User: The target is a C-methyltransferase domain-containing protein: MESRNIKLTKNLQKKIYKVRENVRKNILKLKSKNSKVIGYGSPAKATTALNFFGISSEIECIVEDNKLKHGKFLPGMNIPIVSRSEIKPKPDYALVLAWNFFDEIKKNNIDLAQKFINIKDLES
The starting design is a 68-residue minibinder: EEELFENREERIKLYKDLVLFFLYRKLNGGLSDEEIEDFKEDLKVIIKFFSEEEKKEAKKFIKKVLNQ

Predicted structure:
Amino acid sequence: MESRNIKLTKNLQKKIYKVRENVRKNILKLKSKNSKVIGYGSPAKATTALNFFGISSEIECIVEDNKLKHGKFLPGMNIPIVSRSEIKPKPDYALVLAWNFFDEIKKNNIDLAQKFINIKDLES
Amino acid sequence: EEELFENREERIKLYKDLVLFFLYRKLNGGLSDEEIEDFKEDLKVIIKFFSEEEKKEAKKFIKKVLNQ
Repeated sequence: MESRNIKLTKNLQKKIYKVRENVRKNILKLKSKNSKVIGYGSPAKATTALNFFGISSEIECIVEDNKLKHGKFLPGMNIPIVSRSEIKPKPDYALVLAWNFFDEIKKNNIDLAQKFINIKDLES
Repeated sequence: EEELFENREERIKLYKDLVLFFLYRKLNGGLSDEEIEDFKEDLKVIIKFFSEEEKKEAKKFIKKVLNQ
């Protein structure tokens, strides 16, 4: 029974937590076959997404184009930030954290991973 | 009514999750004017129940997230 006292906040909670749970479920599904998953995106996009979804333990590293970020770690997450040239052997999935650049990232990095996954597609 | 958010931990958790979700969406794509207004309305409801100390904690959280 939905509480009338928090109906507005319950609708909001339902919306955002459904997205969180869908992404968590879908990431675990990808990992169920001992798959290796890397992320692609800026540290800001990665930090925000990984914190909200609570999936940082599922990601091996973050590939970032900005050379100045290489050799560092995402704040509070022990996930290294690397160049694409450091990605060997080829992981099973590259999780793209920058939705609006998904096609460009995939096209420019076709050999980086066996399959590219848009995190937006994991929300449902 | 103030009874809506009697649990301090739940109020703060919801606020932090909303901010993180909003930033996640904003950084990955534009938000429509309508979506921005919906988000503002939702935050107004939640903030009504925050004490001054809870507002300070929320501000500290946002600063920490933005400095990363």
Where do they meet?

Expert: The binder's first helix lies across a largely hydrophobic target surface that includes I16, V19, A49, F52 and F53, and reaches the target loop from L97 to N100. Its second helix sits beside target T9 and L12. All structures here, and every gain, loss or neutral effect, are computed rather than measured.

User: Tell me what E1→D + G29→N + V45→F in the binder does to affinity.

Expert: It raises predicted affinity, and this mutant becomes the current lead. V45 only grazes target L8 and T9, whereas the larger phenylalanine rests against N5 and I6. Binder D1 and N29 make marginal contact, while neighbouring N28 gains a hydrogen bond to the backbone of target N100. Better packing by the ring may help, but no mutation is tested alone.

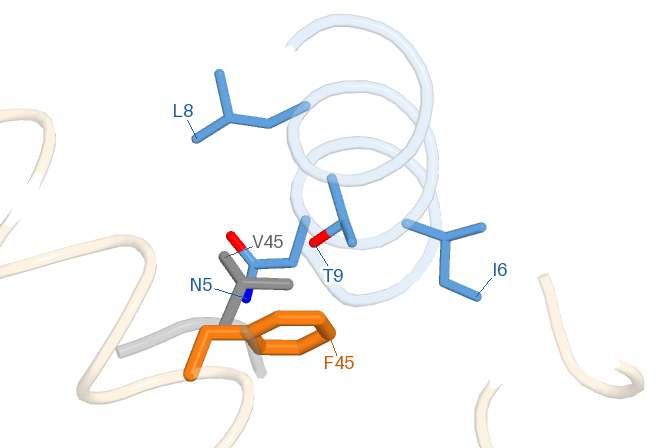
Binder V45→F, with the old side chain gray and the new one orange, beside target N5, I6, L8 and T9 in blue. In every panel, a dashed line is a polar contact in that particular model; the text follows the consensus of the predictions, so the two can differ.

User: Would you expect L18→A + L20→I to loosen the binder's hold?

Expert: Yes, the predicted hold loosens. Alanine hardly reaches target L12 and I16, which L18 covers. Isoleucine at 20 keeps target F52 but loses T48 and N51. Both mutations thin the packing, so either could be responsible.

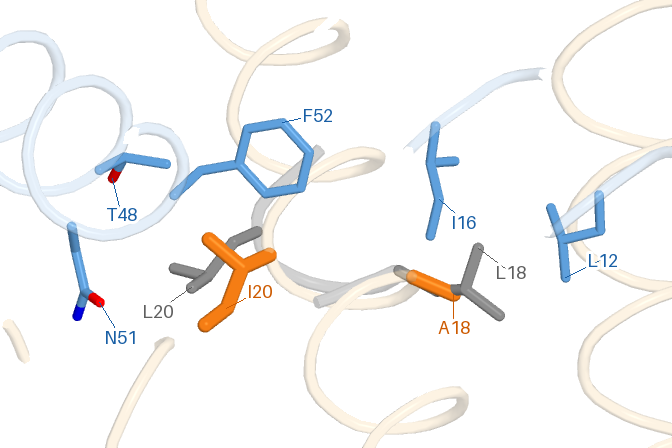
Binder L18→A + L20→I with target L12, I16, T48, N51 and F52.

User: Does L4→M leave binding unchanged?

Expert: Yes, predicted binding is essentially unchanged, so the current lead stays. In the binder's opening loop, leucine just brushes target T9 and Q13, and methionine adds only a light touch on K10.

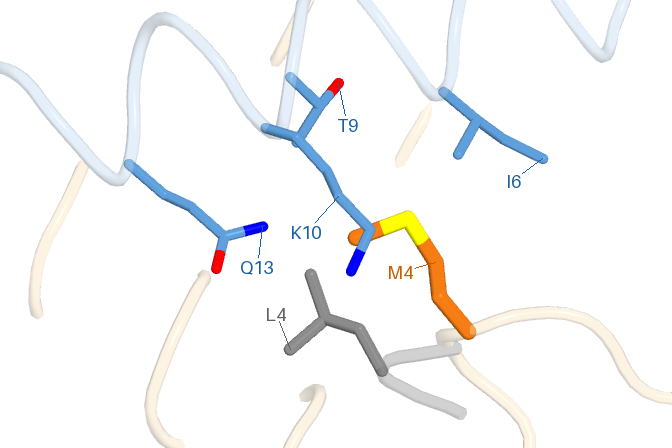
Binder L4→M near target T9, K10 and Q13.

User: If we introduce L20→A + L23→Q + N28→W, should the binder improve?

Expert: No, expect a large decline. Binder N28 hydrogen-bonds to the target backbone at L97, W99 and N100. Tryptophan keeps a backbone bond to W99 but leans toward target K120 and E123, and the pose shifts. Alanine at 20 gives up most of leucine's packing, while position 23 still only skims target T48. The losses at 20 and 28 plausibly both matter.

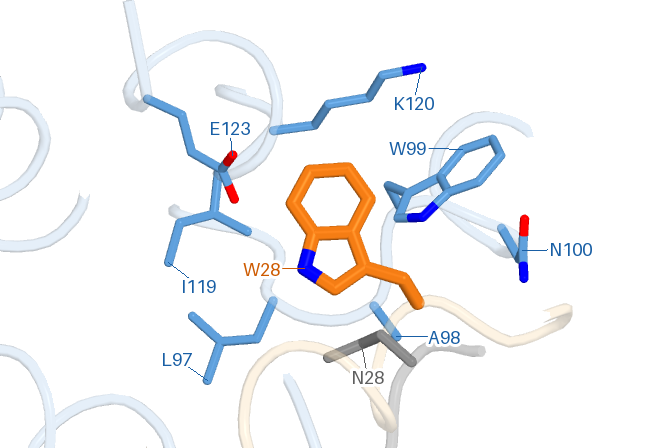
Binder N28→W with target L97, W99, N100, K120 and E123.

User: So if I introduce L18→V, does binding go down?

Expert: No, it is predicted to hold steady, and the current lead keeps leucine. Valine loses target I16 but still meets L12, so a smaller hydrophobic side chain seems sufficient at this spot on the first helix.

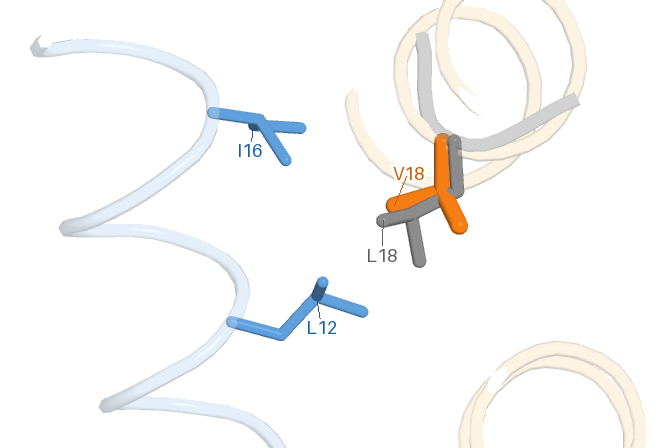
Binder L18→V beside target L12 and I16.

User: Describe how the F5→L + L18→V + F21→G mutant binds compared with the current lead.

Expert: It is predicted to bind far more weakly. Binder F21 nestles among target I16, V19 and F52, and glycine leaves only a trace of contact with F52. Position 5 has no steady contact either way, and L18→V is tolerated alone. That points to F21→G, which removes a large hydrophobic surface and may also destabilize the helix.

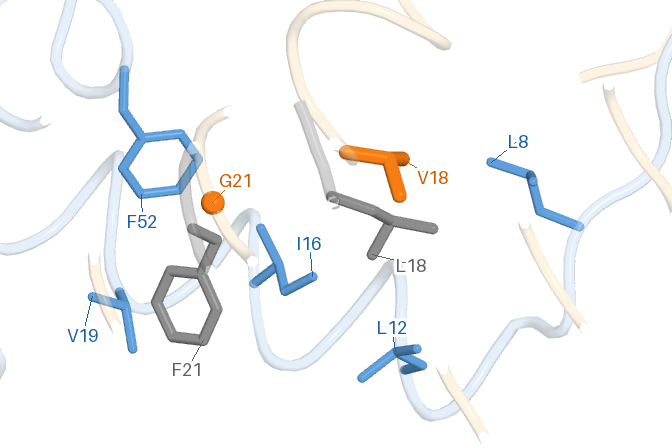
Binder L18→V + F21→G with target L12, I16, V19 and F52.

User: What does F5→A + R25→K + N28→E do to affinity?

Expert: It lowers predicted affinity sharply. Position 5 still lacks a steady contact, and lysine at 25 preserves the salt bridge to target E123. Glutamate at 28 gains a salt bridge to target K45 but loses the bond to the L97 backbone. Unlike asparagine, its side chain cannot donate a hydrogen bond, which is a plausible cause, though not an isolated one.

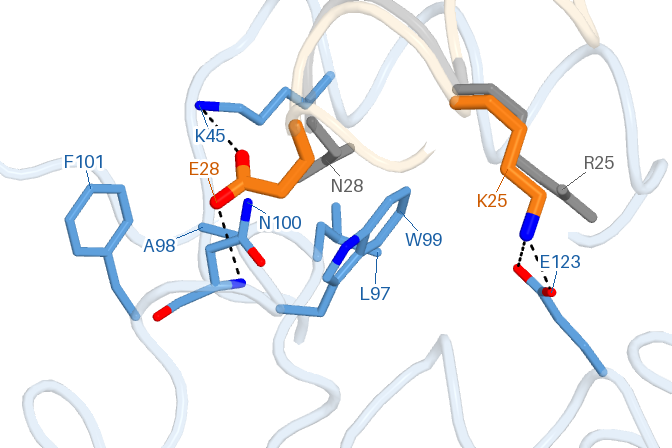
Binder R25→K + N28→E with target K45, L97, W99, N100 and E123.

User: Would you expect L4→Q to loosen the hold?

Expert: No, the modelled hold is about the same. Glutamine trades faint contacts with target T9 and Q13 for equally faint ones with I6 and K10. This loop position appears to accept polar and hydrophobic side chains alike.

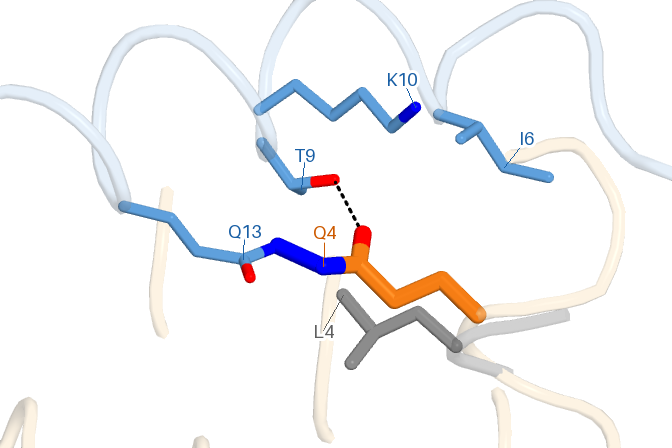
Binder L4→Q near target I6, T9, K10 and Q13.

User: Does D1→E + F21→V leave binding unchanged?

Expert: No, predicted binding goes down. Valine at 21 still meets target I16 and F52 but falls short of V19. Position 1 loses only a glancing contact with target I6, so the missing ring is the likelier cause. Size seems to matter at 21 along with hydrophobicity.

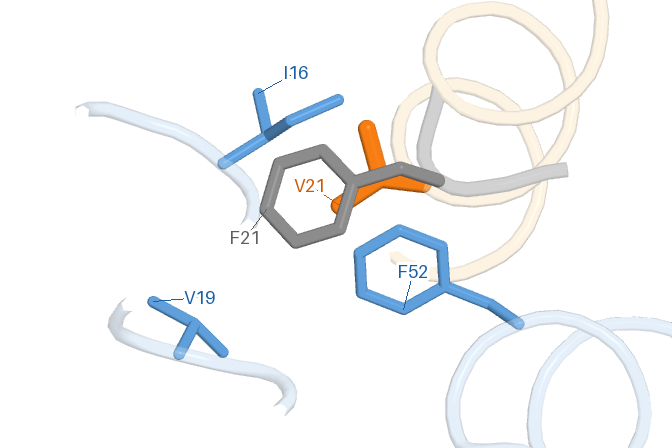
Binder F21→V among target I16, V19 and F52.

User: Should we expect F21→K + Y24→D + R25→Y to improve the binder?

Expert: No, expect a steep decline and a different pose. Lysine at 21 loses target I16 and V19. Aspartate at 24 meets target T48 in place of A49, F53 and E123, which the new tyrosine at 25 takes over. Putting charges where aromatic rings cover hydrophobic surface probably costs more than that tyrosine recovers.

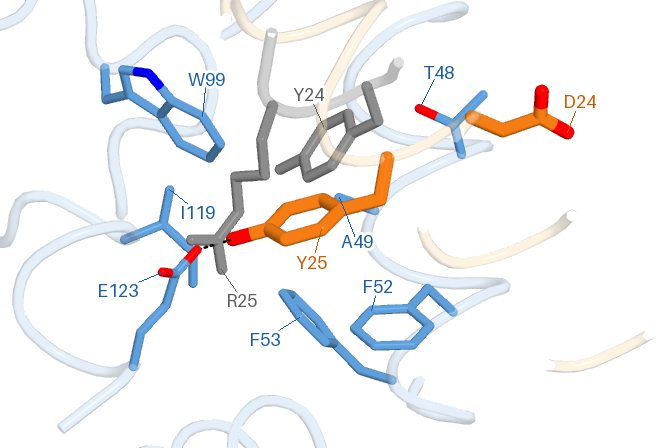
Binder Y24→D + R25→Y, with the old binder laid onto the new pose, near target T48, A49, F53, W99 and E123.

User: If I introduce L18→V + L20→V + F45→Y, does binding go down?

Expert: Yes, it is predicted to drop. Valine at 18 again loses target I16, and valine at 20 loses N51. Tyrosine at 45 keeps the contacts with target N5 and I6. Since L18→V is neutral alone, the cost may come from shortening L20, adding the hydroxyl, or the combination.

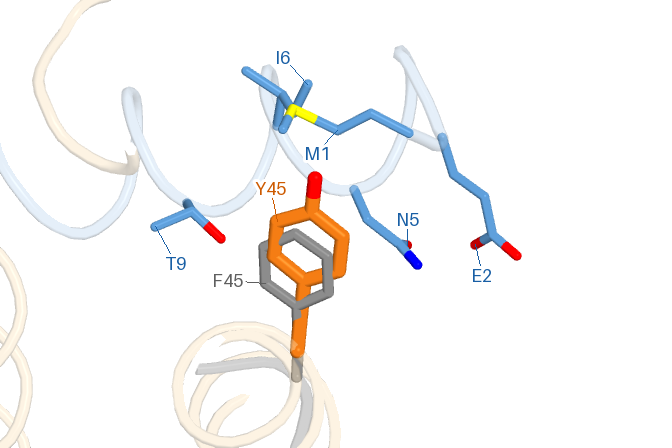
Binder F45→Y beside target E2, N5, I6 and T9.

User: How does the L23→P + V65→A mutant compare with the current lead?

Expert: Its predicted binding is far weaker, and it has no reliable placement on the target. Binder L23 and V65 only skim target T48, so their contacts explain little. Proline may disrupt the first helix, which carries most of the interface, although the change in the third helix could contribute.

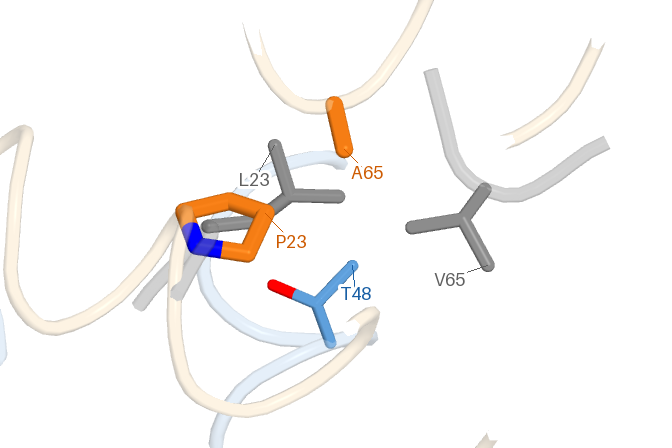
Binder L23→P + V65→A near target T48.

User: Tell me what L23→R + E41→D does to affinity.

Expert: It raises predicted affinity, and both mutations join the current lead. Arginine's long side chain settles against target T48, which leucine scarcely reaches, and binder Y24 gains a hydrogen bond to target W99. Position 41 has no steady contact before or after. The contacts suggest arginine is responsible, but its effect is not isolated.

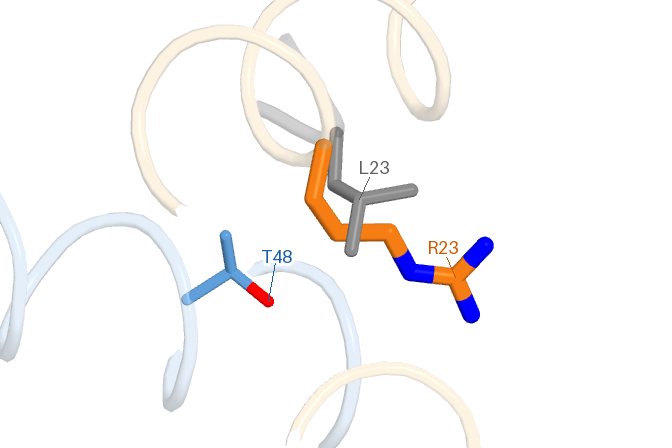
Binder L23→R beside target T48.

User: Would E3→R + L18→Q + N28→I loosen the hold?

Expert: Yes, the predicted hold loosens greatly, leaving no trustworthy pose from which to read new contacts. Binder E3 only grazes target K10 to begin with. More plausibly, polar glutamine suits target L12 and I16 poorly, and isoleucine lacks the amide that bonds to the backbone of target W99.

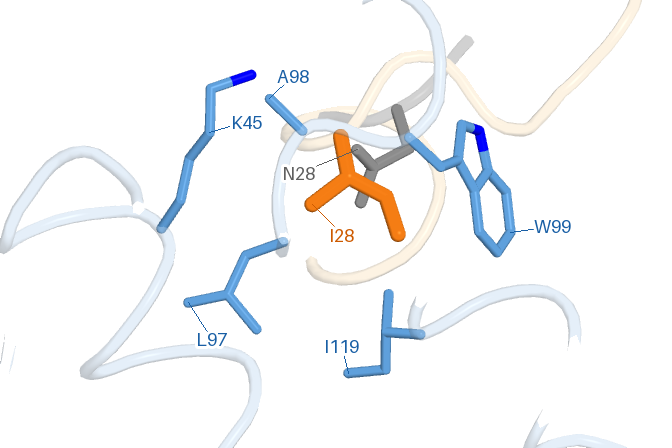
Binder N28→I with target K45, L97, A98 and W99.

User: Does L4→M leave binding unchanged now that the current lead carries R23 and D41?

Expert: Yes, the prediction is about the same, and leucine stays. Here L4 rests against target T9 and K10, while methionine keeps only K10. That contact with T9 appears dispensable.

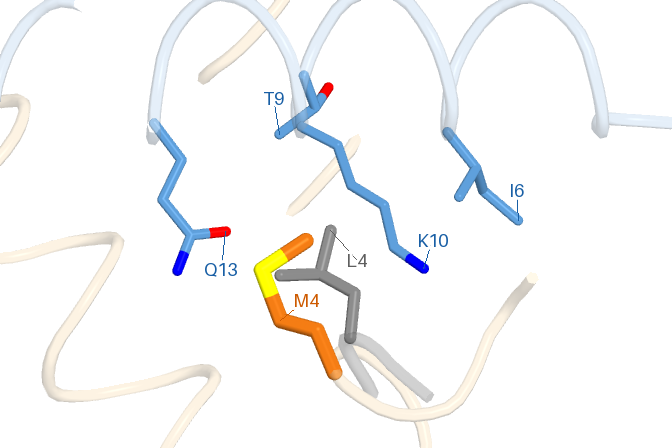
Binder L4→M near target I6, T9, K10 and Q13.

User: If we introduce Y24→L, should the binder improve?

Expert: No, expect no meaningful change, so tyrosine stays. Leucine gives up the hydrogen bonds to target W99 and E123, yet still lies against A49, F53 and W99 and adds T48. Covering this hydrophobic patch may matter more than the bonds made by tyrosine's hydroxyl.

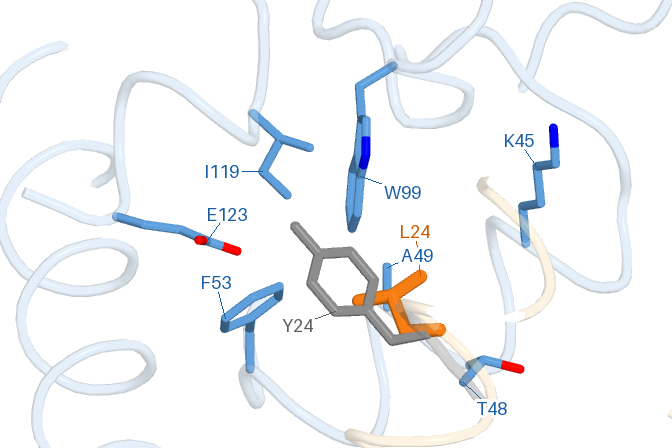
Binder Y24→L with target T48, A49, F53, W99 and E123.

User: So if I introduce D42→A, does binding go down?

Expert: No, predicted binding goes up, and this mutant becomes the current lead. On the second helix, aspartate sits against hydrophobic target L12, whereas alanine meets T9. Binder F5 also gains contact with T9, and binder E35 forms a salt bridge with target K15. Removing a charge from a nonpolar contact probably helps, as may alanine's preference for helices.

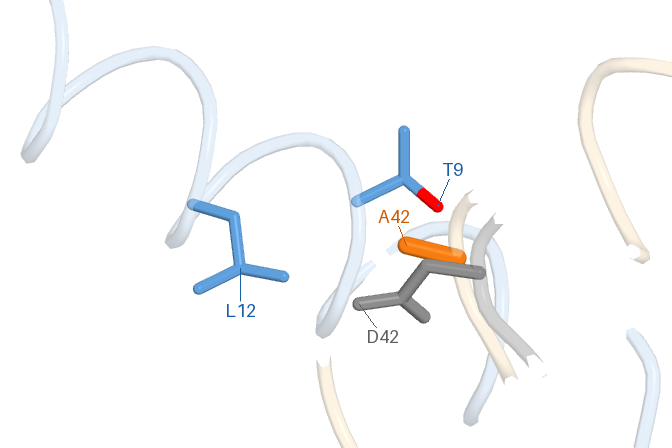
Binder D42→A beside target T9 and L12.

User: Describe how the L4→M + Y24→L + R25→Y mutant binds compared with the current lead.

Expert: It is predicted to bind about as well, so these mutations are not kept. Methionine picks up target K10, and leucine again covers A49, F53 and W99. Tyrosine at 25 replaces the salt bridge to target E123 with a hydrogen bond and removes a positive charge near target K15 and K120. Those losses and gains may cancel.

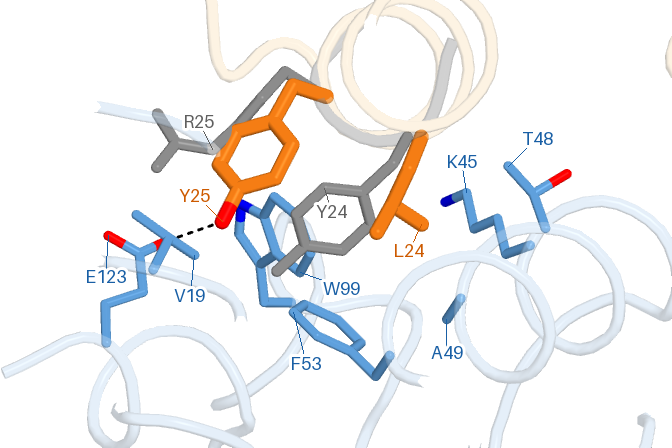
Binder Y24→L + R25→Y with target K45, A49, F53, W99 and E123.

User: Which design comes out best overall?

Expert: The one carrying E1→D + L23→R + G29→N + E41→D + D42→A + V45→F, which is predicted to bind far better than the start and has a confidently modelled interface.
Its sequence is: DEELFENREERIKLYKDLVLFFRYRKLNNGLSDEEIEDFKDALKFIIKFFSEEEKKEAKKFIKKVLNQ

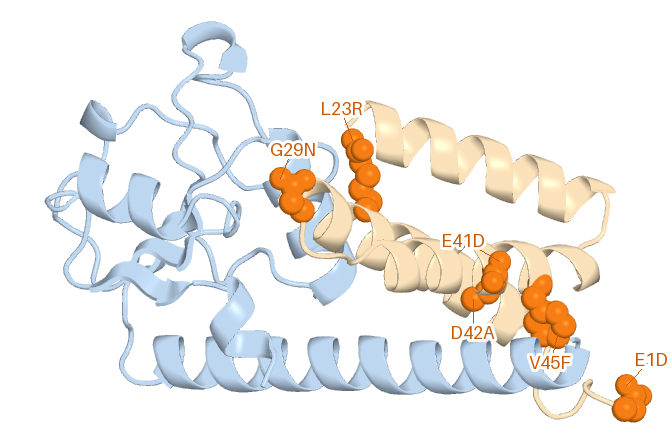
The whole final complex, with the target pale blue, the binder pale orange and the side chains that differ from the start as orange spheres.

User: What does this target want from a binder?

Expert: The predictions favor an intact first helix with a hydrophobic face. That means phenylalanine at 21 for target I16, V19 and F52, leucine at 20 for N51 and F52, and leucine or valine at 18. At binder position 24, either tyrosine or leucine covers target A49, F53 and W99. Asparagine at 28 suits the backbone of the target's L97 to N100 loop. The evidence for 20, 21 and 28 comes from combined mutations, so those preferences are inferred.

Around that core, the predictions favor alanine over aspartate at 42, the only gain traced to a single mutation. Phenylalanine at 45 against target N5 and I6, and arginine at 23 against target T48, each belong to an improved combination. Binder D17 pairs with target R20, though no mutant tests it, and position 4 tolerates the substitutions tried.

The predictions disfavor mutants that shrink 20 or 21, put charges at 21 and 24, place alanine or glutamine at 18, replace the amide at 28, or put proline into the first helix.